Interviewer: The site features a phenylalanine at the very end of a helix, in an NHLP leader peptide family natural product from Paenibacillus. The binder is a nanobody, numbered sequentially rather than by an antibody scheme.

The target is: MITVPSDRENELREQVIEKAWADSAFRLHLLTDPKAAILKEFGIDIPAEFNLKVLEETDDTFYLVLPKKPDDKDSLTSQVCVPRW

The starting nanobody is: QVQLVETGGGLVQAGGSLRLSCAASGSTDSLYAMGWFRQAPGKEREFVATINLRGGRTYYADSVKGRFTISRDNGKNMVYLQMHSLKPEDTAIYYCAAARNVFGRTEEDADYWGQGTQVTVSS

Backbone model:
């Protein structure tokens, strides 16, 4: 199965970041309880089986995010692959 | 339950202006987006504009950018569509729509619909 960020996921992420930069109270809420902050601000209910962690970069702290290693049967490149449904 | 009532439709000459209003009532605290769709005779209903009720961010269909402006009152119970430079192609039934999350650009996003108000632009 091929997993690509949807246009909807990208749109939500952009709005979350924009709001966090504009509103320090939202930013604090997002860092402490991200699912609740997103539900309150955007009406989006992230299912309980998923965990969301929000990390704040600084001038001297950056994050390398390691994606989950794909299974051999599941690994494919996103844009050149046409999933079969 | 949420009820949406549109007003402000009518007949206008090409190049003219109209302002549509949508009043929401009922359990409006559940709403995160409100907007407008339109349906011309023989066509599918299409997205026109939406506004996020908390942050005020707006989105427009390409066909109306620069001519239409969506806005809201401070109480987020009234949404307006100011239409300028109207063309005969803008003739349609305009529907107010509301959603329980910030997505509001497709029919599937909308949770509530108004009855519609006719806008007719004569040449």

How do they meet?

Designer: Every structure and binding change here is a model's prediction, not an observation. That phenylalanine, the target's F42, touches the nanobody's Y32 in CDR1 and V102 in CDR3. CDR2 and CDR3 also reach a target helix bearing R8, E11, L12, Q15 and E18.

Interviewer: The replacements are all in the nanobody, starting with G104L and R105F in CDR3. G104 has no steady contact, and R105 forms a salt bridge with the target's E11. What happens?

Designer: Computed binding goes up sharply, and this mutant becomes the working design. F105 rests on the target's V4 and P5, while L104 finds no steady partner. The nanobody's framework F47 reaches V4, and its R57 gains I2 and takes over the E11 bridge. Covering the target's nonpolar N-terminus probably helps, though neither replacement is tested alone.

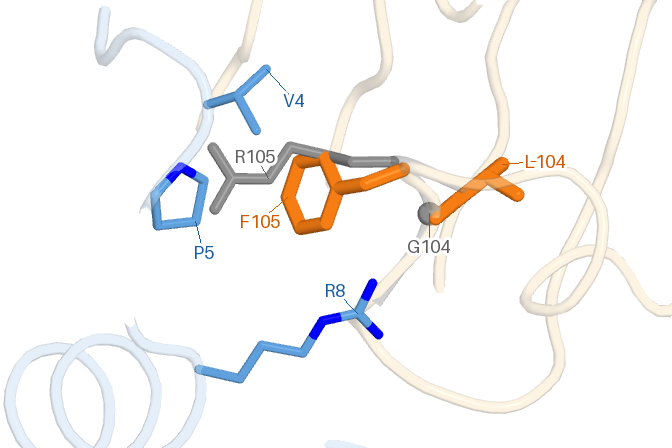
R105F and G104L near V4, P5 and R8, with old side chains gray and overlaid on the new pose, new ones orange and target residues blue. Only one of the repeated predictions is pictured each time, with dashes for its possible hydrogen bonds; the text goes by what most predictions agree on, which may be fewer bonds.

Interviewer: What about Y59K with F103I? Y59, in CDR2, touches the target's I2, P5 and E11 and hydrogen-bonds to E11 and Q15. F103 lies against R8, E11, L12 and I44.

Designer: That mutant scores far below the working design. K59 makes only a salt bridge with E11, I103 touches only R8, and several N-terminal contacts disappear. New contacts from the nanobody's R57 and F105 apparently cannot make up for two broad rings.

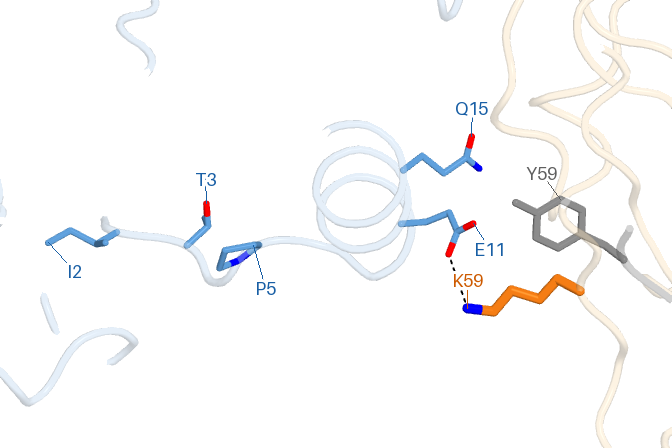
Y59K beside the target's I2, P5, E11 and Q15.

Interviewer: And R57P with T106I? R57, in CDR2, bridges to the target's E11 and E18 and touches I2 and Q15; T106 grazes R8.

Designer: Predicted affinity is much lower, and the model cannot place the nanobody reliably. Proline removes a positive charge facing two glutamates and may distort the loop.

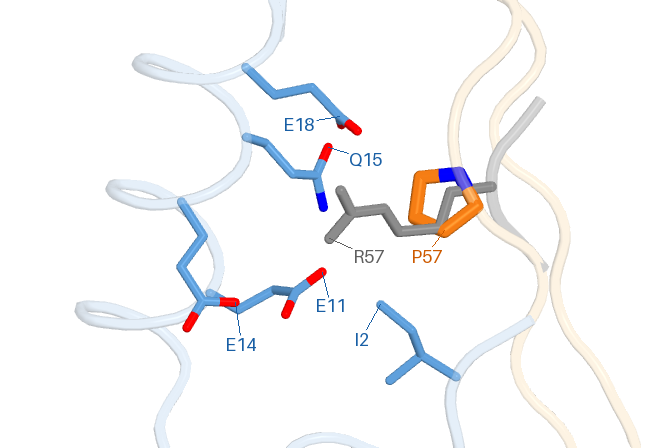
R57P, overlaid on the earlier pose, near the target's E11, Q15 and E18.

Interviewer: N52 hydrogen-bonds to the target's Q15, and D109 pairs with its R8. How do N52R and D109E fare?

Designer: Computed binding goes down. Both interactions survive, but the pose shifts. The nanobody's F105 gains R8, while F47 loses V4 and R57 loses I2 and Q15. Longer side chains may hold the same partners at an awkward spacing.

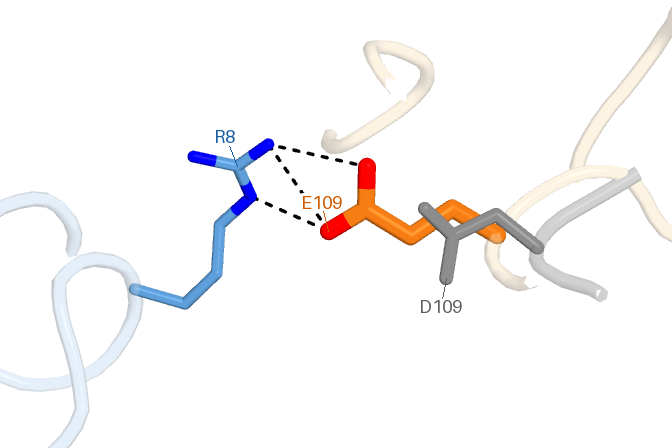
D109E beside the target's R8.

Interviewer: Take Y32W and R54W. Y32 lies along the target's K40 through G43 and hydrogen-bonds to the backbone of L39 and K40. R54 brushes K40 and E41.

Designer: The mutant scores far below the working design, with no dependable pose. Tryptophan lacks tyrosine's hydroxyl, and two bulky rings may crowd this helix end.

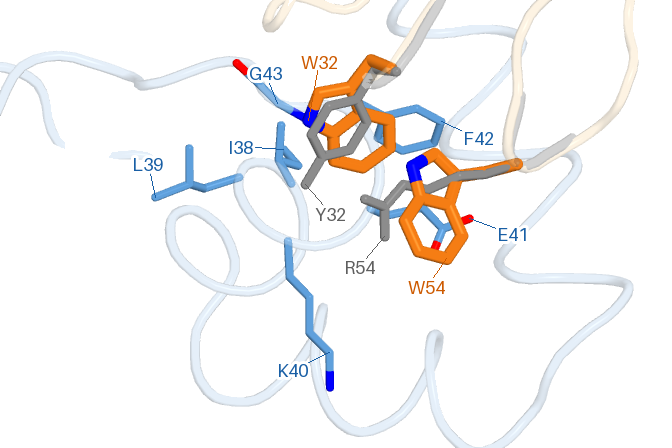
Y32W and R54W, overlaid on the earlier pose, along the target's L39 through G43.

Interviewer: What of R54K with R100S? R54 has that light contact, and R100 only skims the target's G43.

Designer: Predicted affinity is far lower, and the placement is uncertain. Such slight contacts don't explain the drop.

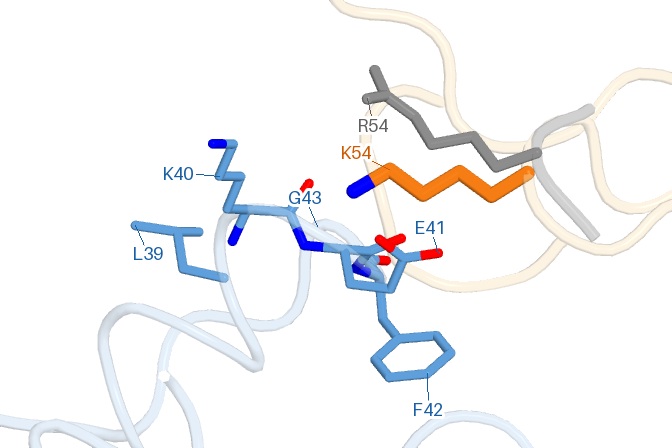
R54K, overlaid on the earlier pose, near the target's K40 and E41.

Interviewer: Next come G55L, at a position with no steady contact, and F105R, replacing the ring on the target's V4 and P5.

Designer: This scores below the working design. L55 reaches the target's Q15 and K19, and R105 reclaims E11. The nanobody's R57 loses E11 and I2, and F47 loses V4. The earlier gains unravel even with L104 present, which suggests F105 supports them, though G55L clouds the comparison.

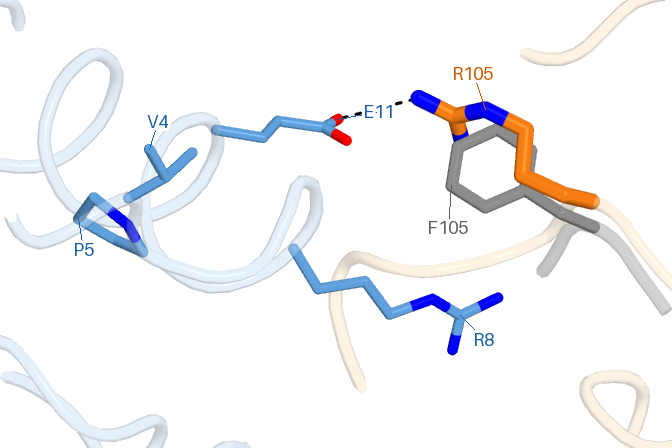
F105R among the target's V4, P5, R8 and E11.

Interviewer: And R57K with F103Q? R57 holds the target's two glutamates, and F103 covers its L12 and I44.

Designer: Computed binding goes down steeply, and no convincing arrangement emerges. Glutamine probably suits that nonpolar patch poorly. Lysine keeps the charge, but may not span both glutamates as arginine does.

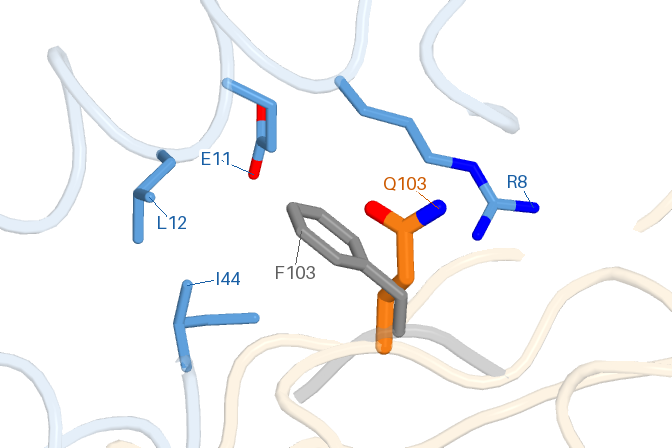
F103Q, overlaid on the earlier pose, facing the target's R8, E11, L12 and I44.

Interviewer: R57S and D109Q change the partners of the target's E11 and E18, and of its R8. What follows?

Designer: Predicted affinity is much lower, with the docking unresolved. Neutral side chains cannot form those salt bridges, a likely cost on this charged helix.

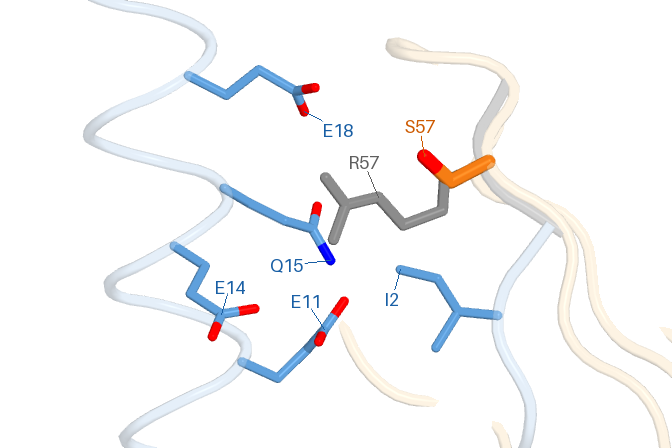
R57S, overlaid on the earlier pose, near the target's E11, Q15 and E18.

Interviewer: How about R100K and N101R? R100 skims the target's G43, and N101 sits against G43 and I44.

Designer: The pair scores far below the working design and yields no trustworthy pose. Arginine may be too long for the spot where asparagine nestles against the target's loop.

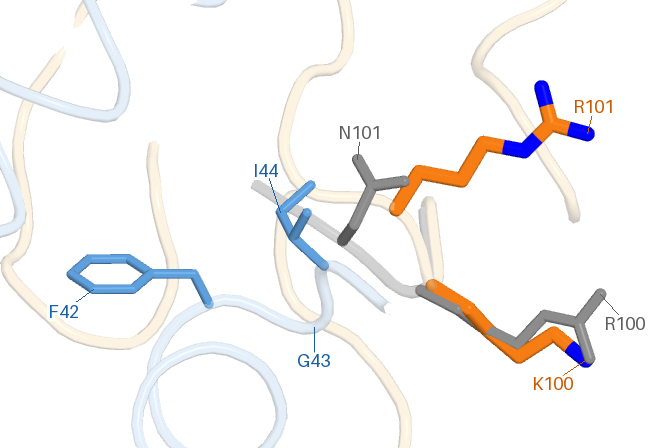
N101R and R100K, overlaid on the earlier pose, by the target's F42, G43 and I44.

Interviewer: Now Y59Q with F103S. Y59 spans the target's N-terminus, E11 and Q15, while F103 reaches from R8 to I44.

Designer: Computed binding goes down a long way, and the model settles on no clear complex. Glutamine can still hydrogen-bond, but both rings are gone, so lost packing is a plausible cause.

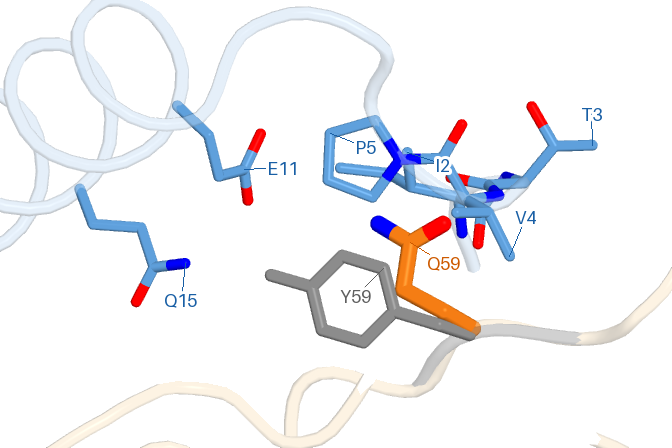
Y59Q, overlaid on the earlier pose, near the target's I2, P5, E11 and Q15.

Interviewer: Suppose F103S, at that same patch, comes with Y32F, where tyrosine bonds to the target's L39 and K40 backbone?

Designer: Predicted affinity is far lower, and the pose is in doubt. Serine would leave L12 and I44 less covered, and phenylalanine has no hydroxyl to offer the backbone. Either could be responsible.

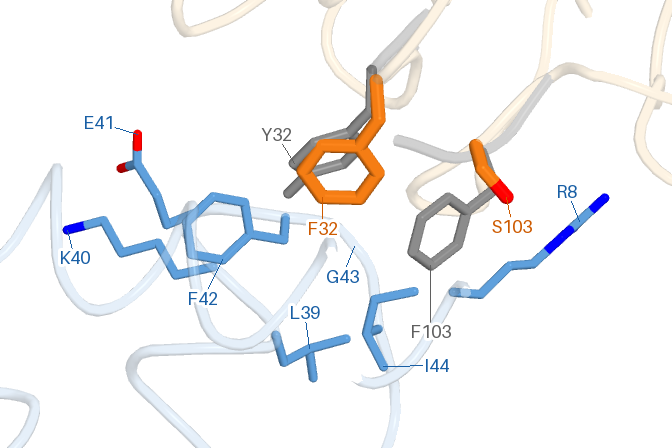
Y32F and F103S, overlaid on the earlier pose, with the target's R8 and L39 through I44.

Interviewer: And Y32F with D109E, changing that backbone partner and the partner of the target's R8?

Designer: It scores far below the working design, without a reliable pose. E109 keeps its bridge in the mutant with N52R, so suspicion falls on the missing hydroxyl, though that isn't isolated.

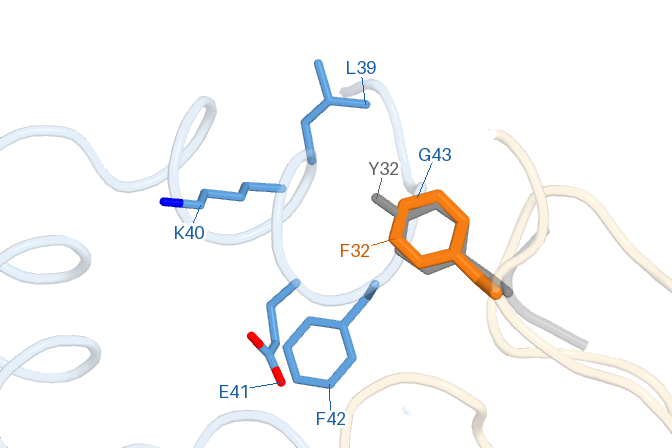
Y32F beside the target's L39 through G43.

Interviewer: Consider R100G and V102M. R100 skims the target's G43; V102 touches F42 and shares a backbone hydrogen bond with it.

Designer: Predicted affinity is much higher, making this the working design. M102 keeps both F42 interactions and adds E11, L12, Q15 and I44. Its long, flexible side chain seems to fill space between the two helices that valine cannot reach. G100 still only skims G43, but could help by loosening the loop. At the N-terminus, the nanobody's F47 moves from V4 to M1, F105 gains M1 and F103 gains I2, while R57 and T58 release I2.

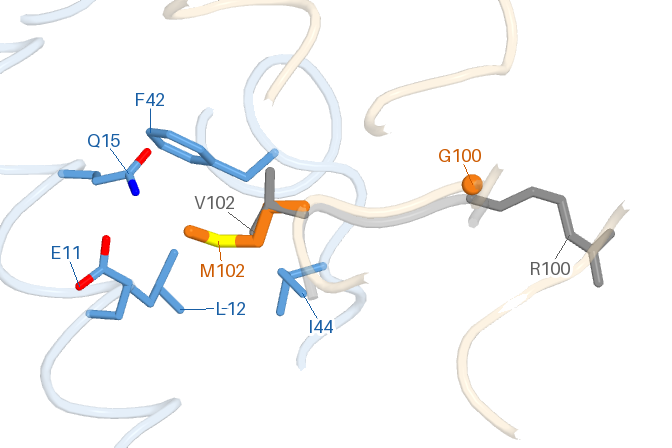
V102M and R100G with the target's E11, L12, Q15, F42 and I44.

Interviewer: From there, what do N52D and M102V do? N52 bonds to the target's Q15, and M102 has those contacts across both helices.

Designer: Computed binding goes down heavily, leaving the placement unclear. Valine presumably gives up the extra packing. It supports a pose in earlier designs, though, so aspartate near an acidic helix may add to the damage.

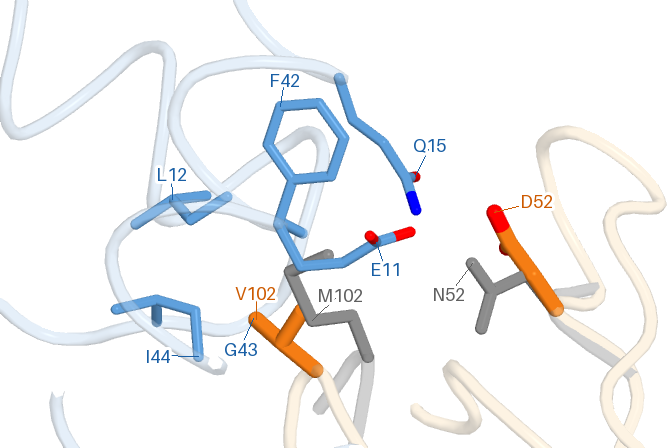
M102V and N52D, overlaid on the earlier pose, near the target's E11, L12, Q15 and F42.

Interviewer: What about Y32A and F103K? Y32 still holds the target's helix end, and F103 now touches I2, R8, E11 and I44.

Designer: This mutant scores far below the working design, and no firm pose appears. Alanine loses both ring and hydroxyl, while lysine may be repelled by R8.

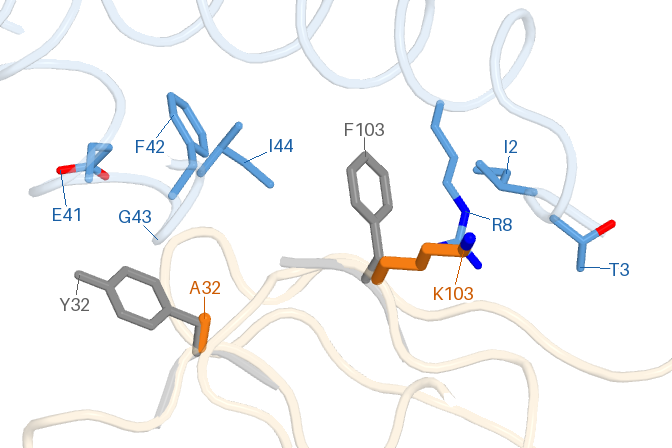
F103K and Y32A, overlaid on the earlier pose, near the target's I2, R8 and E41 through I44.

Interviewer: And F103Y with D109N, where both old residues contact the target's R8?

Designer: Predicted affinity is much lower, with no credible docking. Asparagine drops the charge that pairs with R8, and tyrosine's hydroxyl may fit badly among nonpolar neighbors.

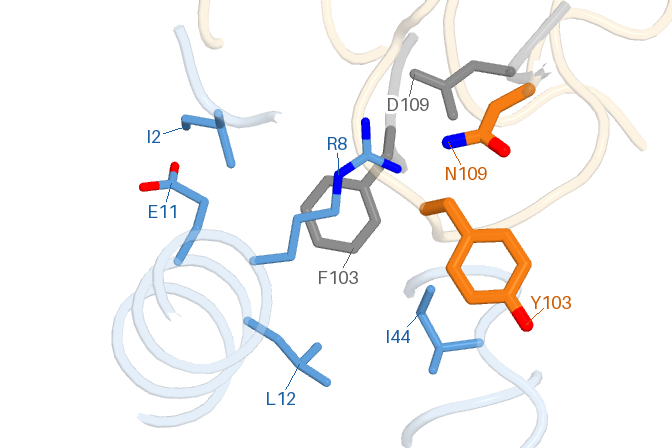
F103Y and D109N, overlaid on the earlier pose, near the target's I2, R8, L12 and I44.

Interviewer: How do F103W and D109A fare, replacing that same ring and salt bridge?

Designer: Computed binding goes down sharply, and the pose again stays uncertain. Tryptophan may be too large, but the loss of the acid could also account for it.

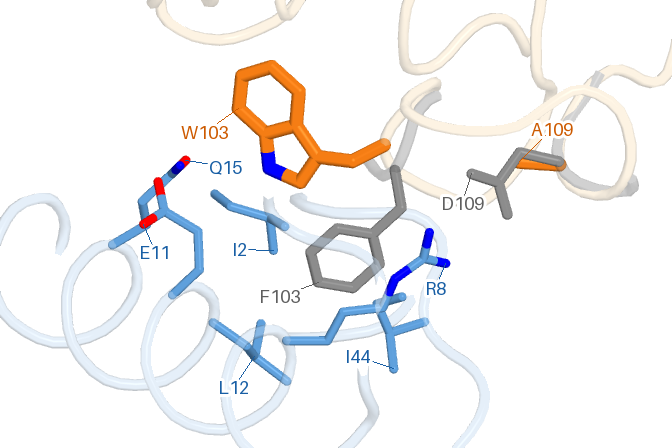
F103W and D109A, overlaid on the earlier pose, near the target's I2, R8, L12 and I44.

Interviewer: Which design comes out best?

Designer: The one carrying R100G, V102M, G104L and R105F. It scores far above the start, with a confidently predicted interface in which R54 also bonds to the target's K40 backbone and T106 touches T3.

Its sequence is: QVQLVETGGGLVQAGGSLRLSCAASGSTDSLYAMGWFRQAPGKEREFVATINLRGGRTYYADSVKGRFTISRDNGKNMVYLQMHSLKPEDTAIYYCAAAGNMFLFTEEDADYWGQGTQVTVSS

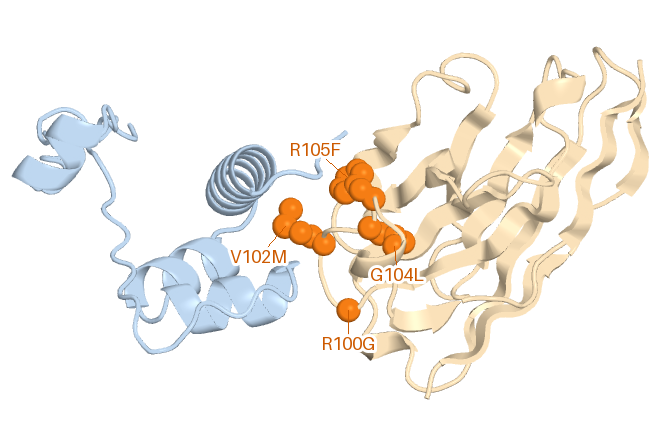
The final complex, with the target pale blue, the nanobody pale orange and side chains that differ from the start as orange spheres.

Interviewer: So what does this target want from a binder?

Designer: With replacements always paired, single positions are judged by inference. The predictions favor a nonpolar CDR3: methionine at 102 reaching the target's L12, F42 and I44, phenylalanine at 103 between I2, R8 and I44, and phenylalanine at 105 on the N-terminus. Around that core they favor tyrosine at 32 for the L39 and K40 backbone, tyrosine at 59 for E11 and Q15, and compact asparagines at 52 and 101. Charges do best matched, with R57 facing E11 and E18, and D109 facing R8. The changes to avoid are those that strip these rings or charges, or lengthen the short polar side chains. Even close substitutes at 32, 57, 103 and 109 appear only in mutants with lower predicted affinity.